Mutating an antibody Fv against thioredoxin

The target is thioredoxin from Mesangiospermae: MLVEVRMMGVLVSSPTTLVGQDLSMVVDFTASWCPPCRLIAPFLAELAKKLPQVIFVKVDVDELKQVASDWAIEAMPTFKFLREGKIIDTVVGAKKEELEATIAKHVSTA

The starting Fv, with heavy (H:) and light (L:) chains each numbered sequentially, is: VH: EVQLVESGGGLVQPGGSLRLSCAASGYTFRIYSIHWVRQAPGKGLEWIGGILIFINIKIFSPKFKGRFTISADTSKNTAYLQMNSLRAEDTAVYYCARARRFSGLDYWGQGTLVTVSS VL: DIQMTQSPSSLSASVGDRVTITCRASSSVDDLYVHWYQQKPGKAPKLLIYSASNLESGVPSRFSGSRSGTDFTLTISSLQPEDFATYYCQQTRNGGTFGQGTKVEIK

Folding the sequences together gives this model.
Amino acid sequence: MLVEVRMMGVLVSSPTTLVGQDLSMVVDFTASWCPPCRLIAPFLAELAKKLPQVIFVKVDVDELKQVASDWAIEAMPTFKFLREGKIIDTVVGAKKEELEATIAKHVSTA
Amino acid sequence: EVQLVESGGGLVQPGGSLRLSCAASGYTFRIYSIHWVRQAPGKGLEWIGGILIFINIKIFSPKFKGRFTISADTSKNTAYLQMNSLRAEDTAVYYCARARRFSGLDYWGQGTLVTVSS
Amino acid sequence: DIQMTQSPSSLSASVGDRVTITCRASSSVDDLYVHWYQQKPGKAPKLLIYSASNLESGVPSRFSGSRSGTDFTLTISSLQPEDFATYYCQQTRNGGTFGQGTKVEIK
Repeated sequence: MLVEVRMMGVLVSSPTTLVGQDLSMVVDFTASWCPPCRLIAPFLAELAKKLPQVIFVKVDVDELKQVASDWAIEAMPTFKFLREGKIIDTVVGAKKEELEATIAKHVSTA
Repeated sequence: EVQLVESGGGLVQPGGSLRLSCAASGYTFRIYSIHWVRQAPGKGLEWIGGILIFINIKIFSPKFKGRFTISADTSKNTAYLQMNSLRAEDTAVYYCARARRFSGLDYWGQGTLVTVSS
Repeated sequence: DIQMTQSPSSLSASVGDRVTITCRASSSVDDLYVHWYQQKPGKAPKLLIYSASNLESGVPSRFSGSRSGTDFTLTISSLQPEDFATYYCQQTRNGGTFGQGTKVEIK
């Protein structure tokens, strides 16, 4: 499932799917002017379809500058892997194979 | 019906601390953000910060970052504002309000008064 | 970082008057991120207009919002007795900065 986070809340297609579940999240720190971010976007959309148990969260670093700074985001895209609200892994850059491997590592242990 | 109810205001001495609560009901708590806004007597609205509850992300006005913290407890549908090192200029009515997407702050609590005085 | 400069800071008007309040953003802000609120003494603010021009449910149609460049405008087409209040704009593109407010008083 793909979710976009904005300053004033989230953009979801089905809000009822978020109620009462432990969430494994892949947080994509991205920017609209970032060419590697645009290249990997279709790949992330396909992963979101294939992995309904994983919440793919999109955070625009220009909209949420304070968050990007607090989480030490220095390059885009950066993917933070969250379990129970804690960062458990990071992938920096549009590295499709590394991203898939890291997802497989953390989703299969859930 | 959507309701937000602030509590925890009162009189506190300079240098003290106070925690405000914002109890939410009547909607899906986790998909909205909760924001704290204050208003000093006779003054305008001042945004303090907010929490994106879904991902537990906190965002602050630079003025308050470090002195104030925001948290939420999804099991209680409640957000909190922890205020530390309080000063006389922090005297204000404190509101919580919710938002989603591009809706603005569509529901507000009634406010709770915090007075910082010796 | 985006500041909202609201004008005028106060105005006096009669029932039936057309009232215009302007909020200027310090940098370009999409319509999606600008909102208008009404506040009466002793009460919490009430959302009037979201995303520059969308009327919140239950708000009378005499209220409208528009944008020209970096200027956002709240208009009350025919002022009513219950409209004497303070009005605030807010941007939510980066943070949640409010304008300083415009007090609308009876003439």

Every structure and binding outcome here is a computed prediction, with no laboratory measurement behind it.

1. What does the CDR-H3 mutation H:A99->M do to the starting design, our first parent? Result: It is predicted to be harmful. The alanine rests against target M8, in a loop. With methionine the Fv cannot be placed reliably, so crowding is only a guess. The parent stays.

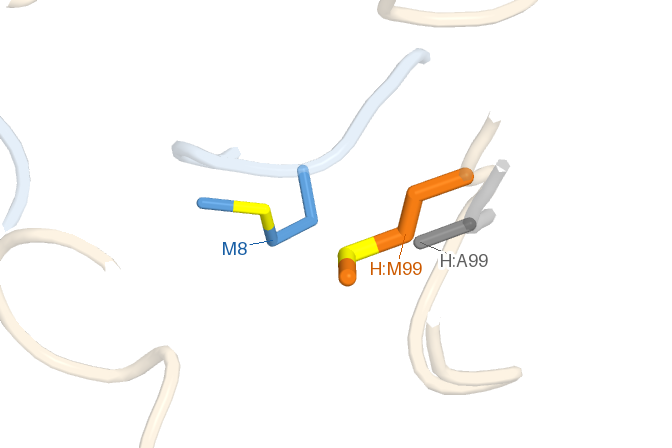
H:A99->M beside target M8, with the old side chain gray, the new one orange and target residues blue. The close-ups each come from a single predicted structure, whose polar contacts are dashed; the text goes by what most predictions agree on, which may be fewer bonds.

2. How do H:F54->K, H:A99->V and L:Y33->H fare together? Result: The modelled interface deteriorates sharply, and the parent stays. H:F54, in CDR-H2, lies against target V3, V10, L18, M25 and I55, a hydrophobic patch that should suit a charged lysine poorly. But the candidate's binding position is uncertain, and the changes near target M8 (H:99) and R6 and E63 (L:33) may share the blame.

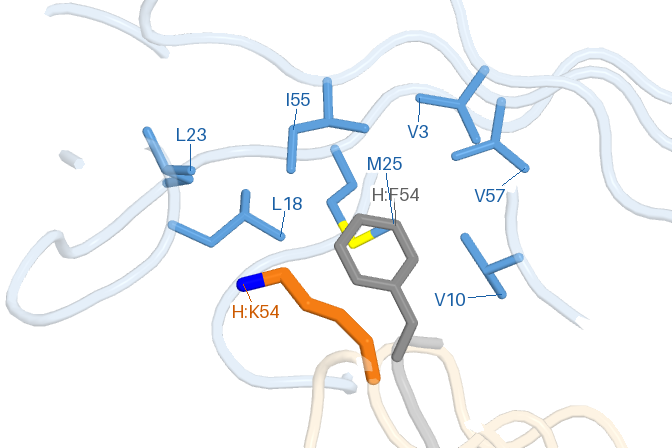
H:F54->K with target V3, V10, L18, M25 and I55.

3. What about L:N94->E in CDR-L3? Result: This is predicted to be harmless, with no gain to carry forward. Asparagine and glutamate both merely graze target M7, so the added charge seems to matter little.

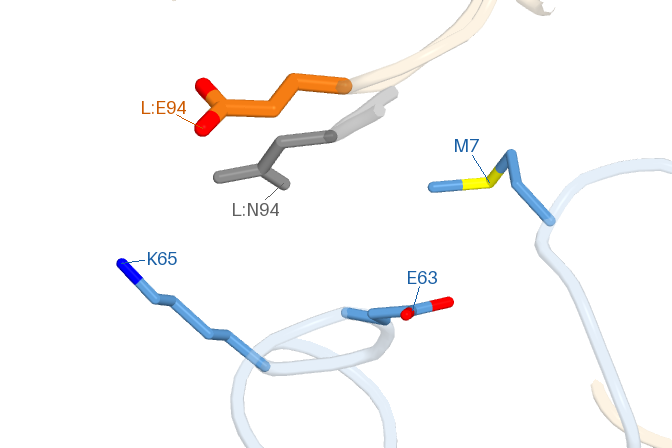
L:N94->E with target M7, E63 and K65.

4. What follows from H:A99->S, H:F102->Y and H:L105->K, all in CDR-H3? Result: The set is predicted to be harmful and is dropped. H:A99 and H:L105 both touch target M8, while H:F102 brushes R6. Polar replacements may make a poorer home for the methionine, though no dependable complex emerges to show it.

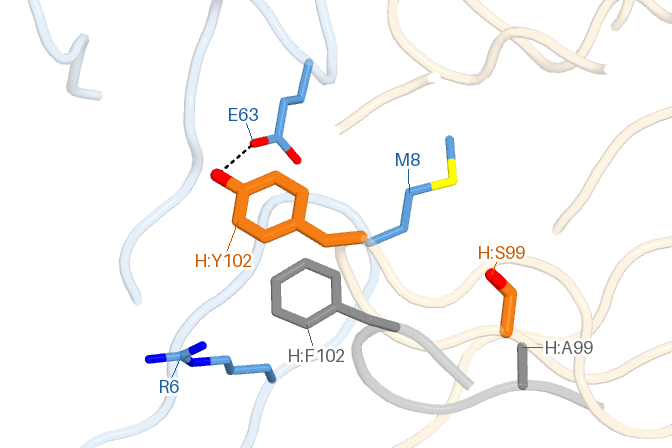
H:F102->Y and H:A99->S with target R6, M8 and E63.

5. How does the Fv take H:F54->Y, H:R100->I and H:R101->Y? Result: The modelled interface deteriorates greatly, so the parent remains. Both arginines hydrogen-bond to target M8 backbone to backbone, and H:R101 also touches L11. Tyrosine at H:54 would bring a hydroxyl to the hydrophobic patch. With the candidate's placement unresolved, these possible costs cannot be separated.

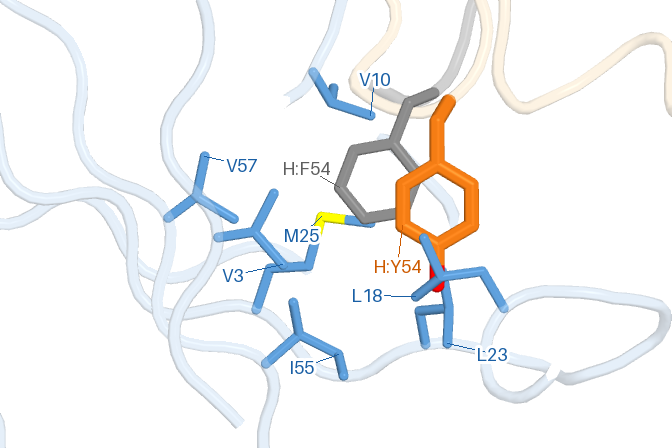
H:F54->Y, laid onto the parent's pose, with target V3, V10, L18, M25 and I55.

6. And if H:R30->Y, H:I59->S and H:R100->I come together? Result: They are predicted to be harmful and are set aside. H:R30, in CDR-H1, donates a hydrogen bond to the backbone of target Q21, and H:I59, in CDR-H2, contacts M7 and V67. Losing either could matter, but the model gives no trustworthy arrangement to inspect.

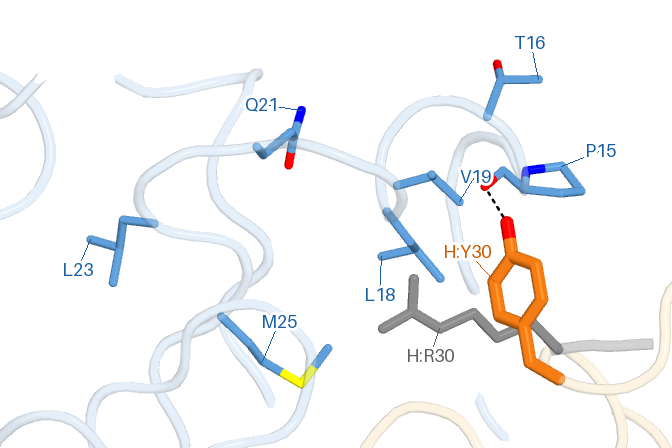
H:R30->Y with target P15, L18, V19 and Q21.

7. What happens when H:A99->M is joined by H:R101->N and L:G96->A? Result: The modelled interface improves, and this candidate becomes the parent. H:M99 lies against target M8, and H:N101 keeps the backbone bond to M8 while giving up L11. L:A96 grazes target M7, which H:L52 now contacts, although H:S33, H:L105 and L:T92 lose their links to M8. Since H:M99 alone was unfavorable, its value evidently depends on its neighbors.

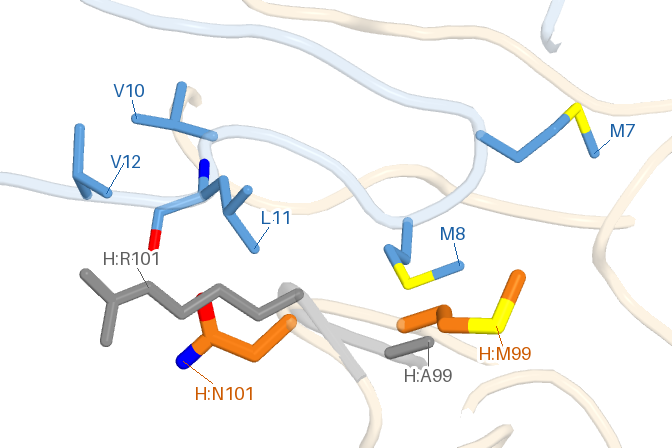
H:R101->N and H:A99->M with target M7, M8, V10 and L11.

8. Where do H:T28->S, H:F54->D and H:R100->K lead? Result: They are predicted to be very harmful, and none is kept. H:T28 only skims target V19, and H:R100 bonds to the backbone of M8 and V10. No reliable complex is found, but aspartate is the likeliest culprit, since it replaces a ring among target V10, L18, M25, I55 and V57 with a charge.

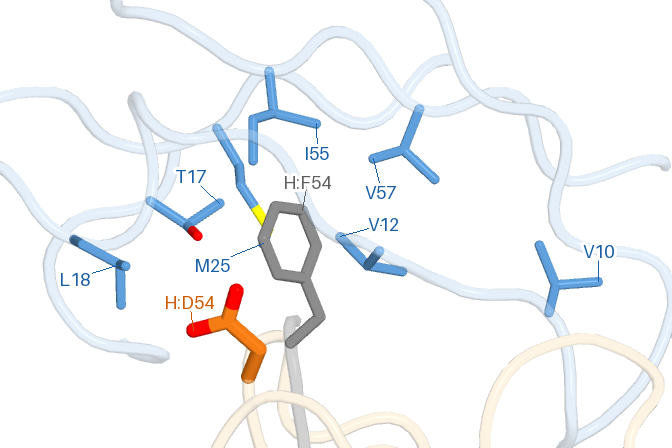
H:F54->D with target V10, L18, M25, I55 and V57.

9. What is the effect of H:G104->H in CDR-H3? Result: The modelled interface deteriorates, and the glycine stays. It has no lasting target contact, yet histidine leaves the Fv's placement uncertain. Contacts do not explain this; the loop may need glycine's flexibility or small size.

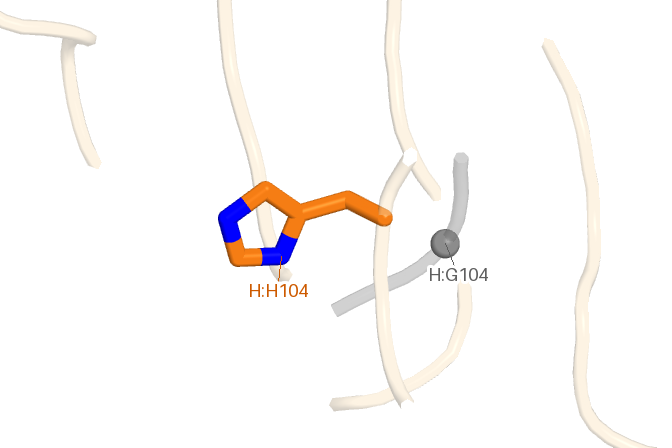
H:G104->H, with no target residue close enough to draw.

10. How does H:R30->Y do on its own? Result: It is predicted to be harmful and is not retained. Tyrosine trades the hydrogen bond to the backbone of target Q21 for contact with L18. The Fv shifts, and L:R93 loses target D62 and E63, suggesting that a change at one edge can unsettle another.

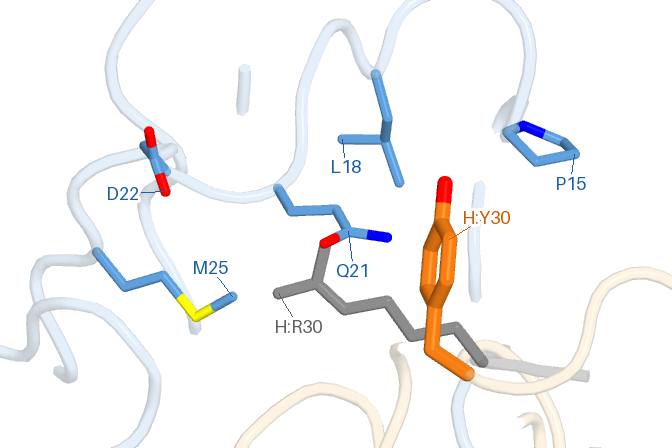
H:R30->Y with target P15, L18, Q21 and D22.

11. What comes of H:R100->G, H:S103->F and L:Y33->F? Result: The trio is predicted to be helpful and forms the next parent. H:F103 lies along target R6, M7 and G9, where serine made no steady contact. L:F33, lacking the hydroxyl, exchanges hydrogen bonds to target R6 and E63 and contact with M8 for contact with M7. H:G100 gives up the bonds to M8 and V10. As the Fv shifts, H:S33 and H:L52 engage target M8, while H:I59 leaves L64 and V67. Better cover of the methionine loop may outweigh the losses, but no single mutation can be credited.

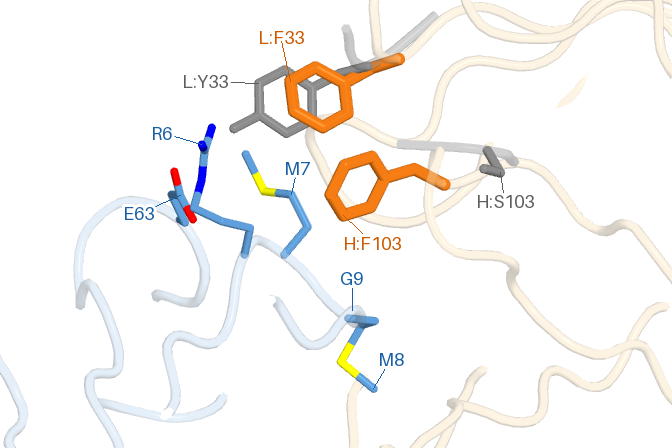
L:Y33->F and H:S103->F with target R6, M7, M8, G9 and E63.

12. Does H:R30->K make a difference? Result: It is predicted to be harmless, and the parent is unchanged. Arginine now bonds to the backbone of target L18 and G20; lysine keeps the L18 bond, while H:K65 loses one to Q66. Either long, positive donor seems adequate.

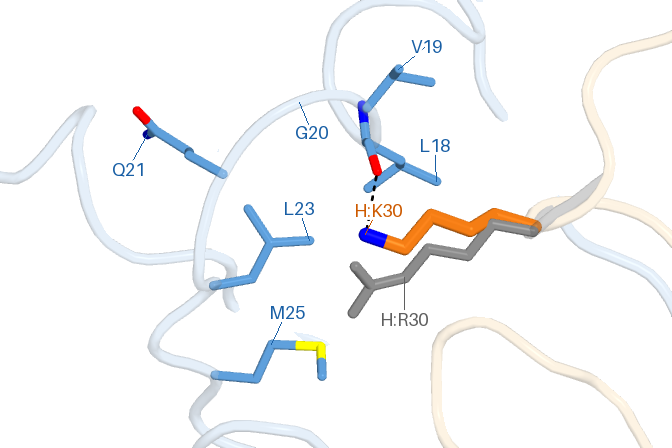
H:R30->K with target L18, V19, G20 and Q21.

13. What about H:I31->L and H:S33->T in CDR-H1, with L:G95->Y? Result: The modelled interface deteriorates, so all are discarded. Leucine loses isoleucine's hold on target P15 and L18. Threonine keeps the hydrogen bond to M8 but not the close fit, and tyrosine just reaches Q66. H:I59 regains target V67, but H:L52 loses M8 and H:F54 loses V5 and V57. Looser hydrophobic packing is a plausible cause.

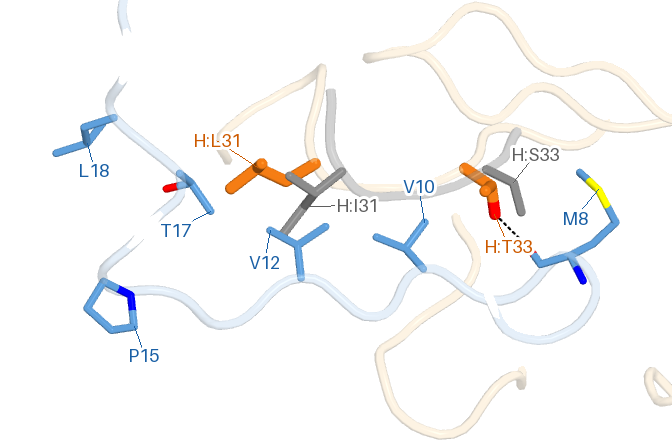
H:I31->L and H:S33->T with target M8, V10, P15 and L18.

14. How do H:S33->M, H:I57->L and L:R93->L work out? Result: They are predicted to be strongly harmful, and the parent stands. In the parent, H:S33 bonds to the backbone of target M8, H:I57 touches M8 and V67, and L:R93 touches M7. Methionine removes a hydroxyl and adds bulk, but without a settled complex the cause stays open.

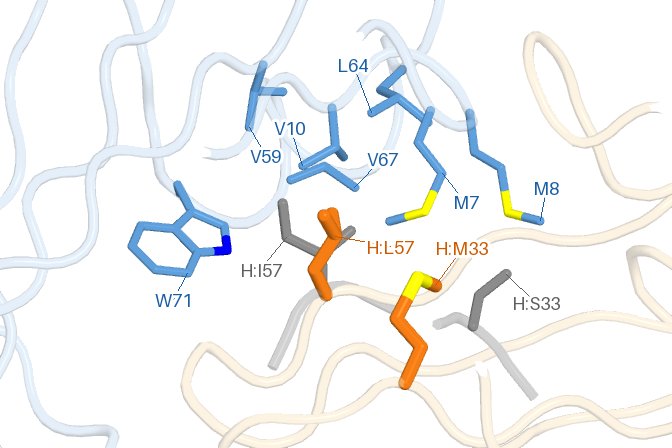
H:I57->L and H:S33->M with target M7, M8, V67 and W71.

15. What does H:K58->P do in CDR-H2? Result: The modelled interface improves, and proline is carried forward. Lysine brushes target Q66, V67 and D70, proline only D70. Elsewhere, H:I31 gains packing and a backbone bond with target V10, H:S33 moves its hydrogen bond from M8 to M7, and H:H35 and H:L52 lose M8. Proline may act indirectly, by restricting the loop's shape.

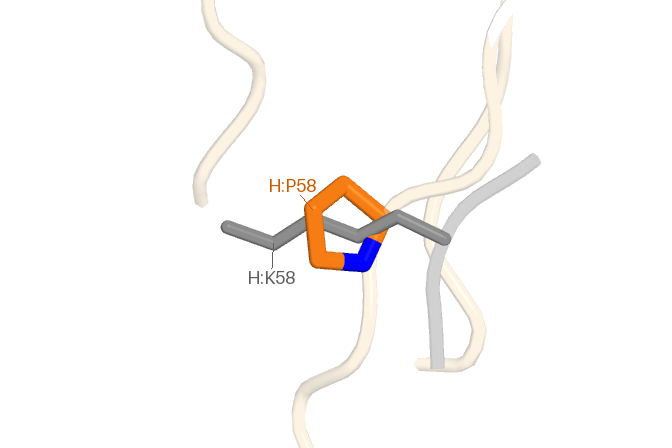
H:K58->P, with no target residue near enough to show.

16. How does H:G104->H fare in this parent? Result: It is predicted to be very harmful and is rejected. Again the glycine has no steady target contact, and again histidine leaves the binding position undetermined, which suggests a need within the loop itself.

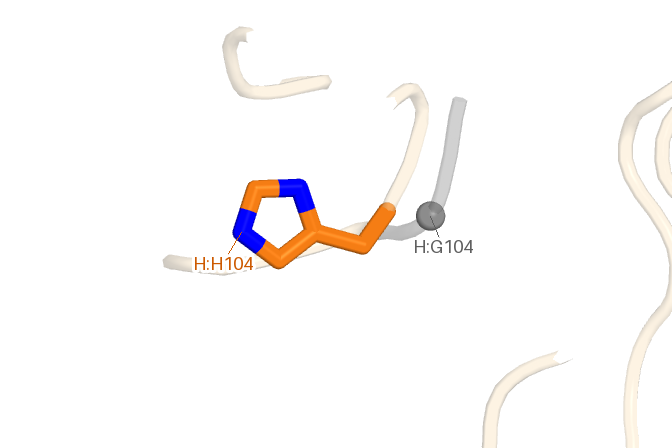
H:G104->H, with no target residue within drawing range.

17. What does H:I57->L do alone in CDR-H2? Result: The modelled interface deteriorates markedly, and isoleucine remains. Both isomers contact V67 and W71 on a target helix. H:Y32 and H:S33 gain links to target M8, but H:F103 loses M7 and L:R93 loses its salt bridge to E63. Leucine's different branching may disturb the fit, though the local contacts do not explain so large a drop.

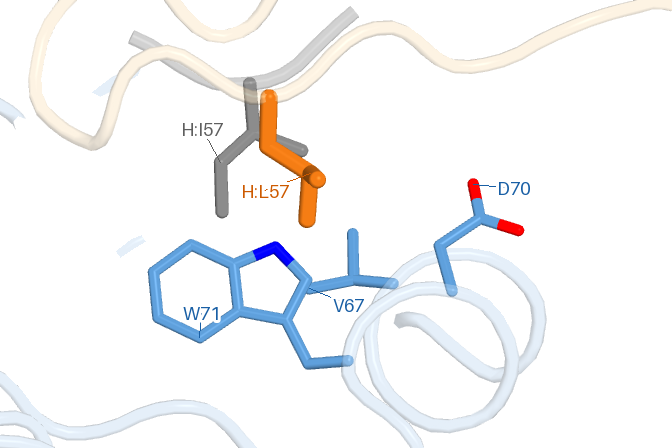
H:I57->L with target V67, D70 and W71.

18. And H:I57->S at the same position? Result: It is predicted to be very helpful and is adopted. Serine still touches target V67 and now hydrogen-bonds to W71, whose ring NH can donate to a hydroxyl. H:I59 regains V67 and H:S33 bonds to the backbone of M8, while L:R93 loses its bond to D62. A small polar side chain appears to suit this spot better than either branched hydrophobe.

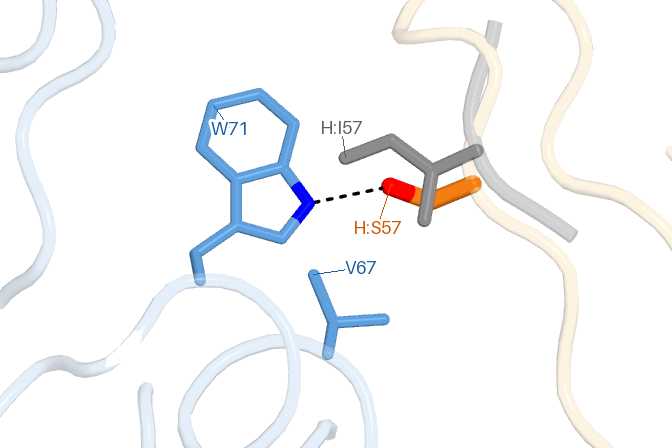
H:I57->S with target V67 and W71.

This last candidate is the best overall, with a confidently modelled interface predicted to be far better than the starting one: VH: EVQLVESGGGLVQPGGSLRLSCAASGYTFRIYSIHWVRQAPGKGLEWIGGILIFINSPIFSPKFKGRFTISADTSKNTAYLQMNSLRAEDTAVYYCARMGNFFGLDYWGQGTLVTVSS VL: DIQMTQSPSSLSASVGDRVTITCRASSSVDDLFVHWYQQKPGKAPKLLIYSASNLESGVPSRFSGSRSGTDFTLTISSLQPEDFATYYCQQTRNGATFGQGTKVEIK

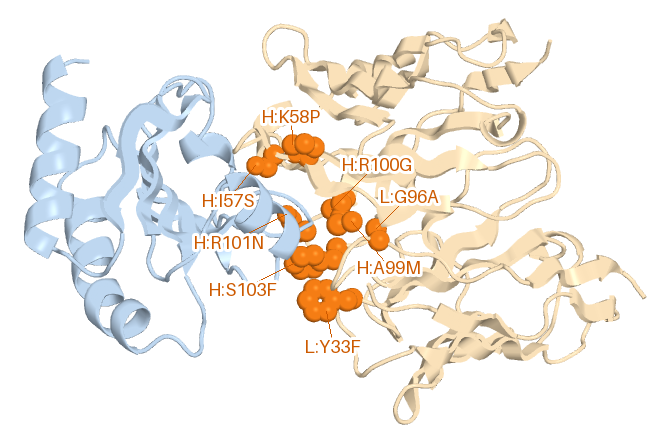
The final complex, with the target pale blue, the Fv pale orange and side chains that differ from the start as orange spheres.

What does this target want from a binder? The predictions favor hydrophobic cover for its R6 to M8 loop, supplied by H:M99, H:F103 and H:L52, with small H:S33 bonding to the loop's backbone. H:M99 and H:F103 each arrived with other mutations, so their individual worth is unproven. The patch around target V10, L18, M25 and I55 appears to want the nonpolar ring of H:F54, with H:I31 alongside.

At the target helix bearing V67 and W71, the predictions favor a small hydrogen-bonding residue at H:57, proline at H:58 and nonpolar H:I59 against V67. Positive residues serve the edges: arginine or lysine at H:30, where the final arginine pairs with target D22, and H:K65 opposite D70.

The predictions argue against leucine at H:57, tyrosine at H:30, histidine in place of H:G104, and methionine at H:99 without its accompanying mutations. Charged or hydroxyl-bearing replacements for H:F54 and larger residues at H:33 also look unwise, although these were tried only in combinations.